Student: What surface does the minibinder cover on this target, a four helix bundle protein from Bacteroidota?

Target: MRDYQKLDVWKKSHLMVLYVYKFILPDFPAHEKYDLQSQVKRAAYSVPLNIVEGAGRRTEKDFAHFLDNALGSVQEMEYACFLAKDLEYLEESKYLEIYKMVGEVKAMLIGLIKHLRP

Starting binder: SDLEEELDLDNEDDDSDILFQKLLILLDAPPTEESKKLYKKLRDKFAKAGKTDIADATQHFINVLFGNQ

Folding the sequences together gives this model.
Amino acid sequence: MRDYQKLDVWKKSHLMVLYVYKFILPDFPAHEKYDLQSQVKRAAYSVPLNIVEGAGRRTEKDFAHFLDNALGSVQEMEYACFLAKDLEYLEESKYLEIYKMVGEVKAMLIGLIKHLRP
Amino acid sequence: SDLEEELDLDNEDDDSDILFQKLLILLDAPPTEESKKLYKKLRDKFAKAGKTDIADATQHFINVLFGNQ
Repeated sequence: MRDYQKLDVWKKSHLMVLYVYKFILPDFPAHEKYDLQSQVKRAAYSVPLNIVEGAGRRTEKDFAHFLDNALGSVQEMEYACFLAKDLEYLEESKYLEIYKMVGEVKAMLIGLIKHLRP
Repeated sequence: SDLEEELDLDNEDDDSDILFQKLLILLDAPPTEESKKLYKKLRDKFAKAGKTDIADATQHFINVLFGNQ
């Protein structure tokens, strides 16, 4: 199988999660701790975890399946961050930075899935 | 500083995997004017290595930690 530490998509998604933990999660009010904040947090770390799980699989079919799960998680996080911005929890500048990071990870996942499922 | 010496970013022999580990070390350190310079060096090294996605991610950290400067 694959060494996930060599995958650029994993490296990028790991950095995205660090960004979320350091700069996004702290902006949520306490009443969201178990609601929207938790959903953003879970969606964020699920992206690299699905990549890691898929990289350990023997077949490209199984790998692509876990990358689909990662793609779903990054899309969930994209919406949750957009909602947090509309609820005025996130400054526009922080939203724009995470929006760009999410878009980059999405593009990498789509490209890798396409490569695995010609 | 001890961080600058530890990272040794003037080393032109580092491959992209080593540079990534150095970025992780830098992300654990408190942000300072010295660390700002180190982030910019890493960003440029990733870009020169063709790792545009990681260079962009590094720029995102610079933007939040130090403003869009």

Tutor: It is a helical face where leucines and aromatic residues lie among lysines and acidic side chains. Every structure and binding outcome here comes from computation, not measurement. The starting binder has no reliably predicted pose on the target.

Student: What happens in trial 1, with D17K+F20T+F61M?

Tutor: Predicted binding is weaker, so the start remains the current lead. The binder reverses a charge in helix 2 and loses an aromatic ring from each of helices 2 and 4. Neither design docks convincingly, so contacts cannot explain the result.

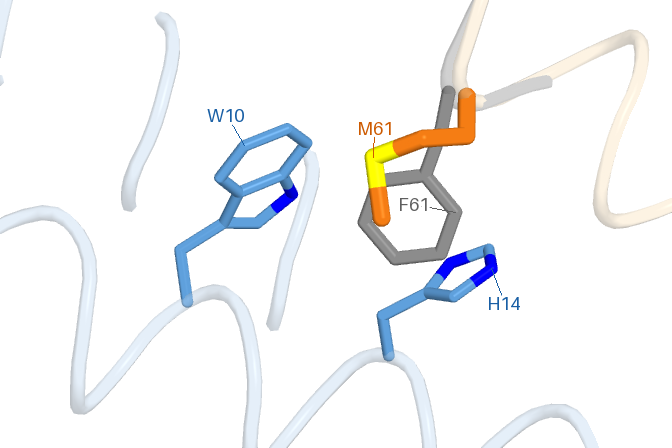
F61M near target W10 and H14, with the old binder overlaid on the new pose, the old side chain gray, the new one orange and target residues blue. These views use one predicted model apiece and draw its polar contacts as dashes; a bond that most other predictions lack is treated as absent in the text.

Student: And trial 2, L24M+I54L+N63R?

Tutor: This also gives weaker predicted binding than the start. Two hydrophobic side chains change shape and helix 4 gains a positive charge, but the placement is still too uncertain to interpret.

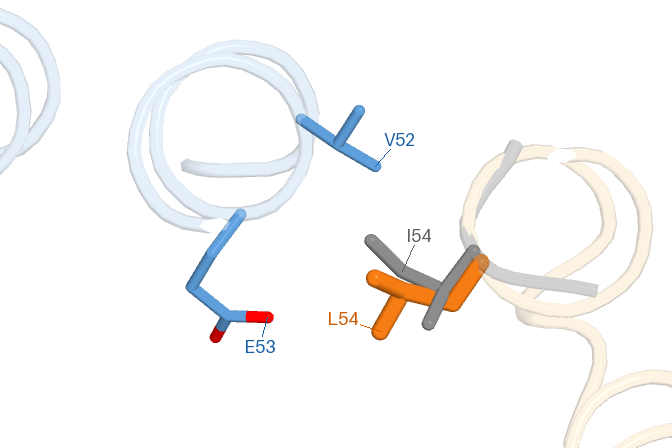
I54L near target V52 and E53, with the old binder overlaid on the new pose.

Student: What does K51S do in trial 3?

Tutor: Predicted binding is far stronger, and this becomes the current lead. A long, positive loop residue gives way to a small polar one, and the binder now has a credible pose. Its S51 only grazes target D8, so the benefit may come more from removing the lysine than from any new contact.

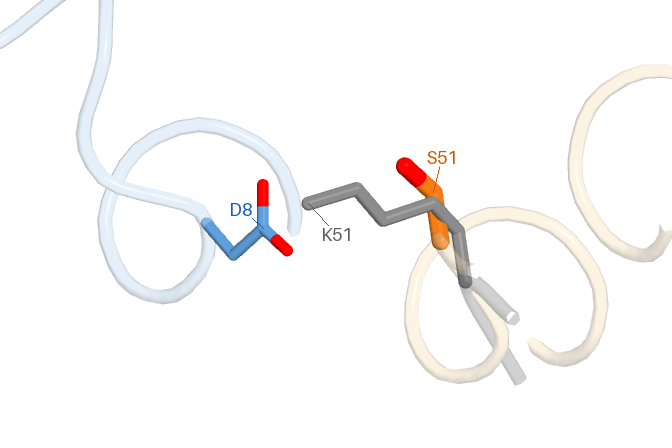
K51S beside target D8.

Student: Trial 4 adds I18E+L27I+D56V. How does it fare?

Tutor: It binds more strongly in the prediction, and all three changes carry forward. In helix 2, binder L27 has a backbone hydrogen bond to target K22, whereas I27 rests against target L18 and K22. In helix 4, binder D56 lies close to the similarly charged target E104, while V56 just brushes that residue and target K12. Binder position 18 has no lasting contact either way.

Relief of repulsion is a plausible contributor, though no change is isolated. The gain comes despite binder F20 losing contact with target H14, and binder A57 with target L15.

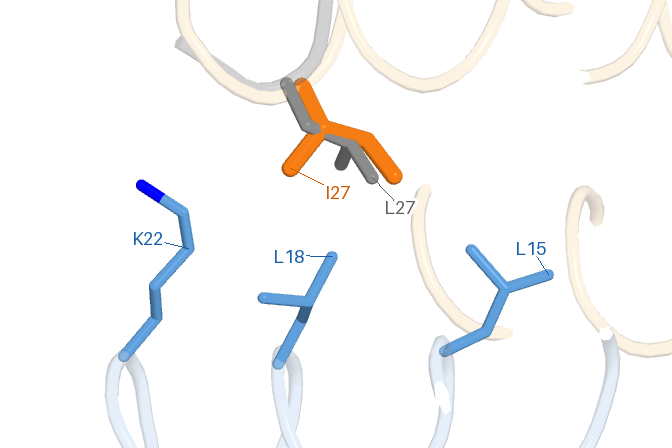
L27I among target L15, L18 and K22.

Student: What about F20H+V56R+F61L in trial 5?

Tutor: Predicted binding is much weaker, with no dependable pose. In the current lead, binder F20 lies against target W10, K11 and L15, and binder F61 against target L15, L18, Y19 and F23. A more polar ring and a smaller leucine may cover that hydrophobic patch poorly. The arginine could also bring positive charge near target K12.

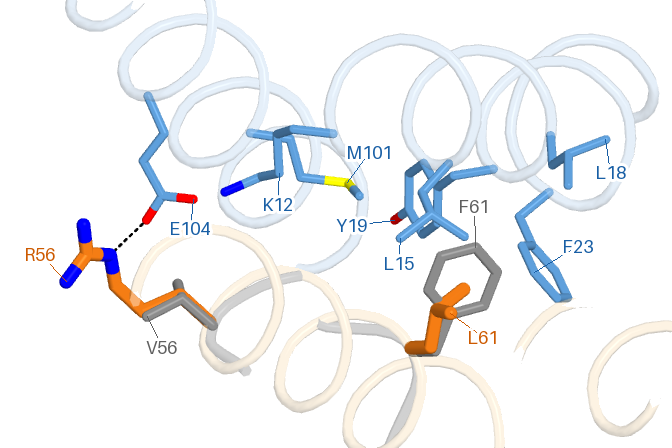
F61L+V56R with target K12, L15, L18, Y19, F23 and E104.

Student: Trial 6 is S16Y+D53W+A57F. What follows?

Tutor: Far weaker predicted binding, and the placement becomes uncertain. Binder D53 in helix 4 has a salt bridge and a backbone hydrogen bond to target K12, and touches target M108. Binder A57 also meets target K12, while binder S16 skims target K11. Tryptophan cannot keep the salt bridge, and three bulky side chains may crowd this region.

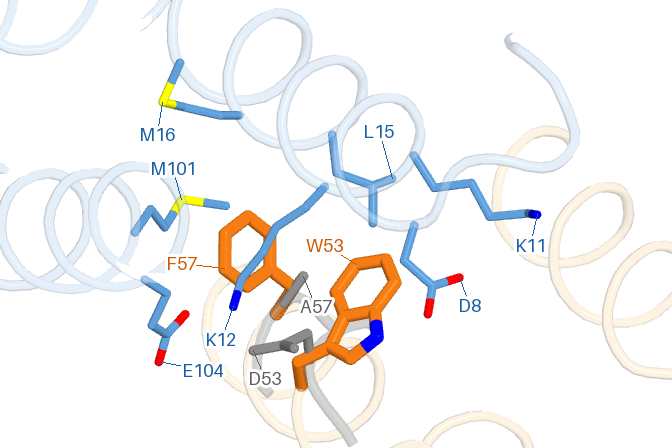
D53W+A57F with target K11, K12, L15, M101 and E104.

Student: How does N63H alone do in trial 7?

Tutor: Modelled binding is weaker. Like the asparagine, the histidine touches target E97 and hydrogen bonds to it, so the local contacts do not explain the drop. Elsewhere, binder D53 loses its salt bridge, and binder D17 and F61 lose contact with target K6 and L18 respectively, although binder A57 gains target L15. The larger side chain may shift how the binder sits.

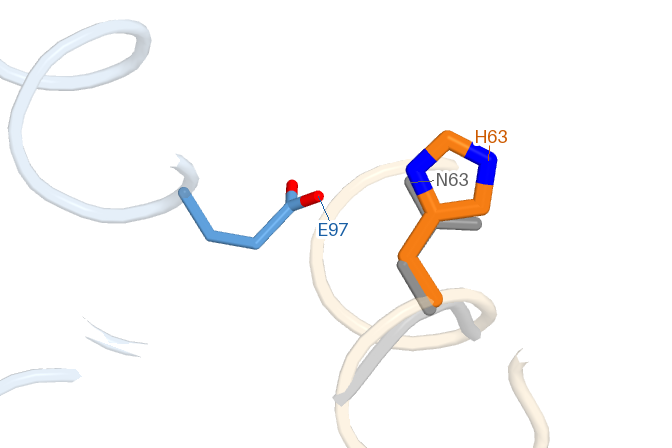
N63H beside target E97.

Student: And D53W+H60W+N63R in trial 8?

Tutor: Binding is predicted to be far weaker, and no clear pose remains. Binder H60 in helix 4 hydrogen bonds to target E97 and E104 while nestling against target K100, M101 and E104. Replacing it along with binder D53 and N63 disturbs three polar attachments at once, so the blame cannot be assigned to one.

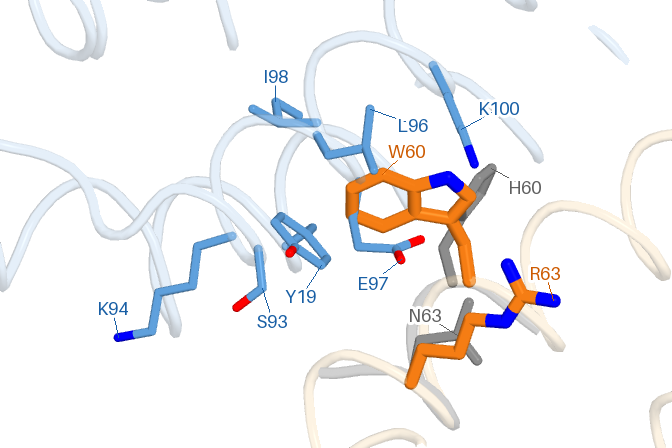
H60W+N63R overlaid on the earlier pose, near target Y19, K94, E97 and K100.

Student: What comes of trial 9, V56Q+F61L+V64F?

Tutor: Much weaker predicted binding, without a trustworthy pose. Binder F61 and V64 both lean on target Y19 and F23. Shrinking one and enlarging the other may spoil their joint fit, even though both stay hydrophobic. The glutamine replaces a residue with only light contacts, and its share is unknown.

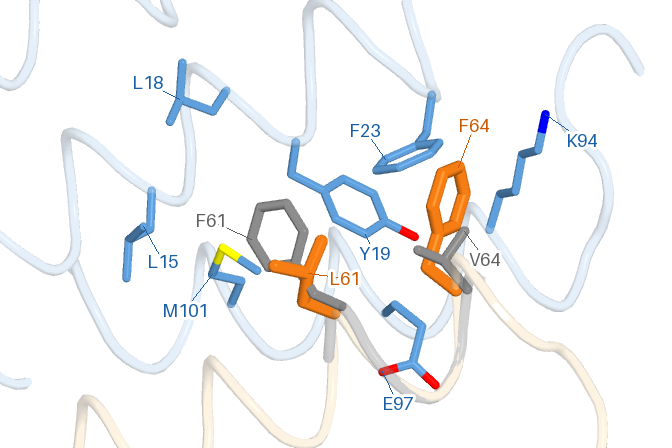
F61L+V64F overlaid on the earlier pose, near target L15, L18, Y19 and F23.

Student: Trial 10 brings S16Y+L24S+V64I. What is the result?

Tutor: Predicted binding weakens sharply, and the binder cannot be placed reliably. Its L24 lightly touches target H14, L15 and L18, so serine removes hydrophobic bulk there and may destabilize helix 2. The other changes add bulk near target K11 and against target Y19 and F23. Any of them could matter.

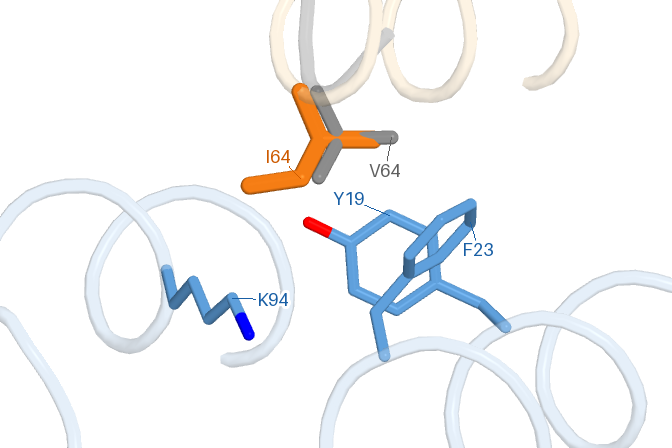
V64I with target Y19, F23 and K94.

Student: What does H60S do by itself in trial 11?

Tutor: It makes predicted binding far weaker. Serine still hydrogen bonds to target E97 and touches target E97 and M101, but no longer reaches target K100 or E104. Binder D53 also loses its salt bridge, and binder I27 and F61 lose target L18 and L15 respectively, while binder I54 picks up that L15. Histidine's reach between the two glutamates seems to help seat the whole interface.

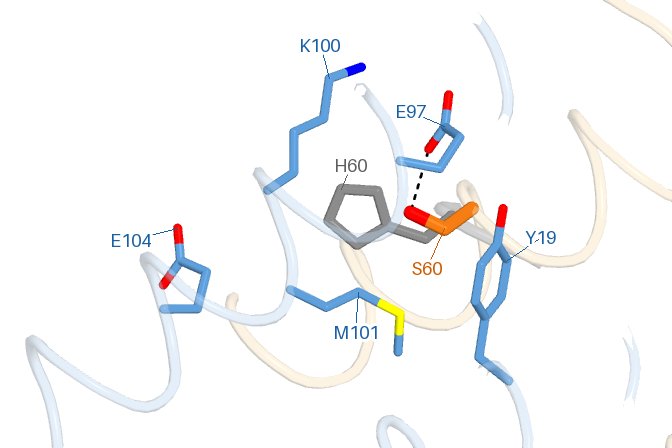
H60S with target Y19, E97, K100, M101 and E104.

Student: And trial 12, F20L+H60M+V64K?

Tutor: Expected binding is much weaker, with no settled pose. The binder loses the ring beside target W10, gives up the histidine's hydrogen bonds, and puts a charge where valine meets target Y19 and F23. Each is a plausible cost.

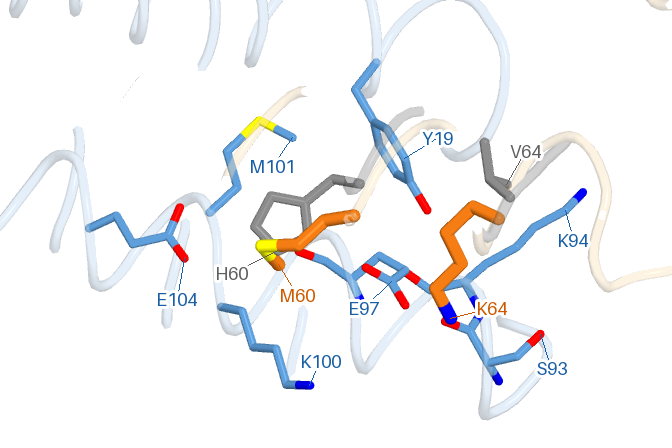
H60M+V64K overlaid on the earlier pose, near target Y19, E97, K100 and E104.

Student: How about D53E in trial 13?

Tutor: Predicted binding is stronger, making this the current lead. Glutamate keeps the salt bridge and backbone hydrogen bond to target K12 and the contact with target M108, while binder A57 gains target L15. The extra carbon may let the helix settle better while preserving the charge pair, even though the acid now lies near target E104.

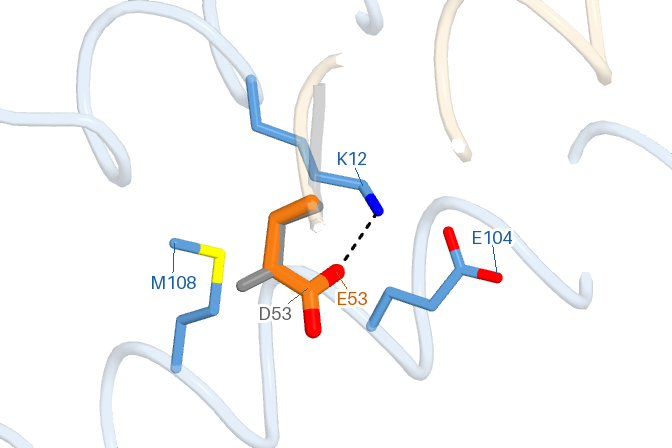
D53E with target K12, E104 and M108.

Student: Trial 14 applies I27F+E53K+A57F. What happens?

Tutor: The prediction is far weaker binding and an unresolved pose. Lysine would face target K12 with a like charge instead of forming a salt bridge. The phenylalanines may also be too large where binder I27 meets target L18 and K22, and binder A57 meets target K12 and L15.

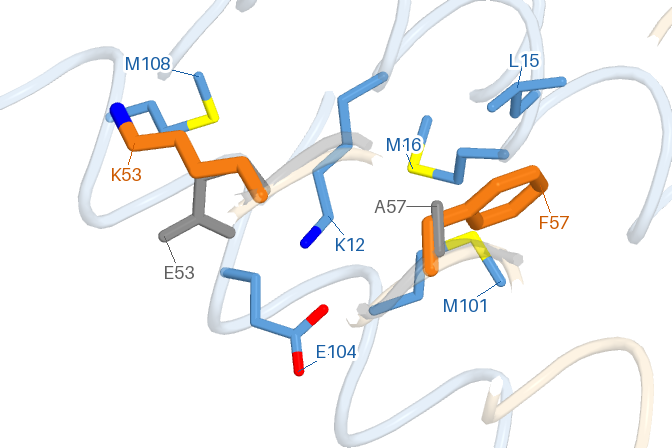
A57F+E53K overlaid on the earlier pose, near target K12, L15, E104 and M108.

Student: What about N63L in trial 15?

Tutor: Predicted binding is much weaker. Leucine is close to asparagine in size and still touches target E97, but the hydrogen bond is gone. Since histidine keeps that bond and takes a milder loss, both polarity and fit appear to matter here.

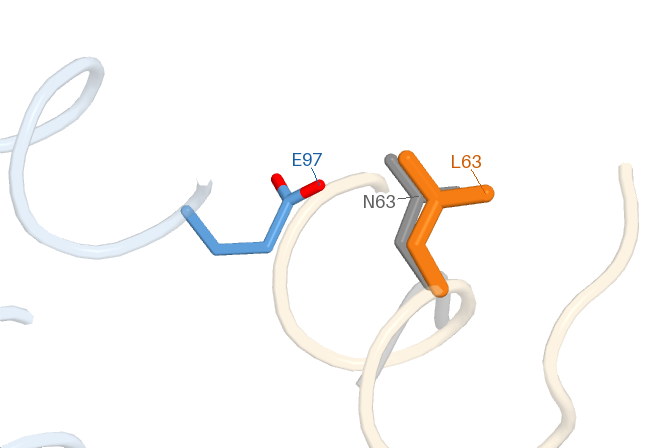
N63L beside target E97.

Student: And H60Q in trial 16?

Tutor: Computed binding is far weaker, and the pose is no longer reliable. Glutamine can form hydrogen bonds, so polarity alone seems insufficient. The histidine's rigid ring probably suits both bridging target E97 and E104 and lying against target M101.

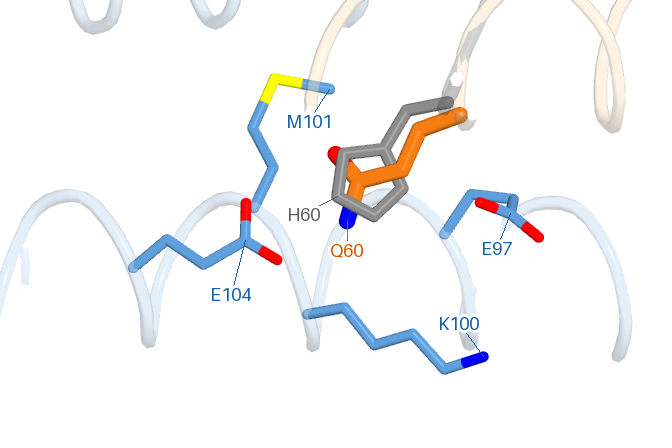
H60Q overlaid on the earlier pose, near target E97, K100, M101 and E104.

Student: How does trial 17, S16D+I27T+E53G, turn out?

Tutor: It gives much weaker predicted binding, with no convincing placement. Glycine removes the acid paired with target K12 and tends to loosen helices, while threonine offers target L18 less hydrophobic surface. The effect of aspartate near target K11 cannot be separated from these.

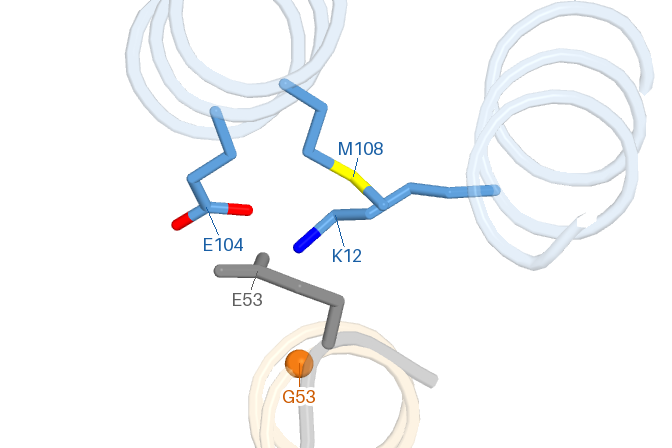
E53G overlaid on the earlier pose, near target K12, E104 and M108.

Student: Trial 18 is L38Y+A49K+V64A. What is its outcome?

Tutor: Predicted binding is stronger, and all three changes join the current lead. Binder positions 38 and 49, in helix 3, have no persistent target contact before or after. Binder A64 touches target Y19 and F23, as valine does. A smaller residue may fit those rings more easily, but the helix 3 changes could act through the fold, and the contacts do not settle it.

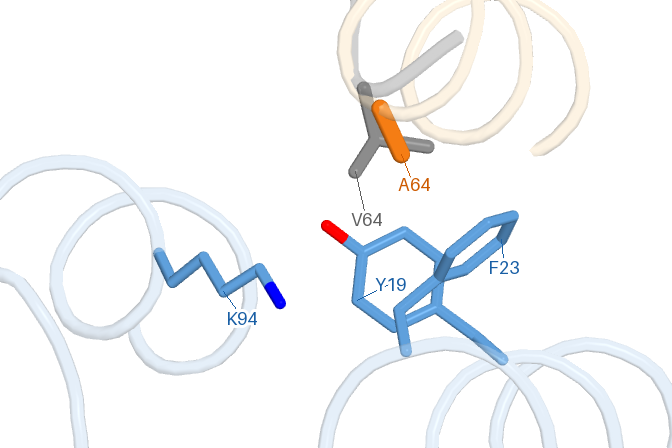
V64A with target Y19, F23 and K94.

Student: What does S16F do in trial 19?

Tutor: Binding is far weaker in the prediction, so the change is dropped. Phenylalanine presses against target K11, which serine only skims, and binder I54 gains contact with target L15. These contacts do not explain the loss, but they show that more contact need not mean a better design.

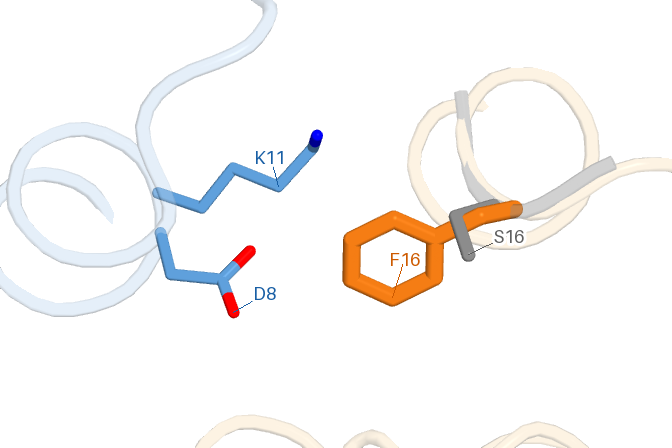
S16F with target D8 and K11.

Student: Which design is best overall?

Tutor: The one from trial 18, whose predicted binding is far stronger than the start's. It carries I18E+L27I+L38Y+A49K+K51S+D53E+D56V+V64A and has a confidently modelled interface.

Final binder: SDLEEELDLDNEDDDSDELFQKLLILIDAPPTEESKKYYKKLRDKFAKKGSTEIAVATQHFINALFGNQ

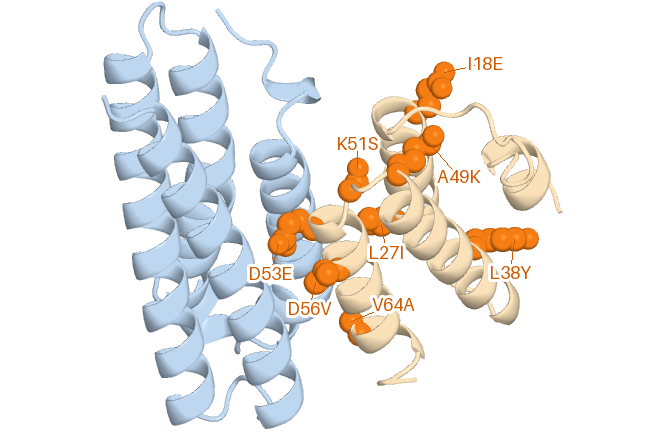
The final complex, with the target pale blue, the binder pale orange and side chains that differ from the start as orange spheres.

Student: So what does this target want from a binder?

Tutor: The predictions favor a hydrophobic center on binder helices 2 and 4, flanked by polar anchors. Aromatic F20 and F61, with aliphatic L23, I27 and L65, cover the target patch formed by W10, L15, L18, Y19 and F23. Small residues at binder positions 57 and 64 appear to suit the fit, though the changes tested in this center all come in combinations.

Single changes give firmer support to the anchors: histidine at binder position 60 between target E97 and E104, asparagine at 63 for target E97, and glutamate at 53 for target K12. Binder D17 adds salt bridges to target K6 and K11, and serine is favored over lysine at binder loop position 51.

The predictions argue against replacing binder H60 or N63, or putting a bulky ring at position 16. More tentatively, they disfavor losing the aromatics at 20 and 61, removing the acid at 53, enlarging 57 or 64, and keeping an acid at 56 beside target E104.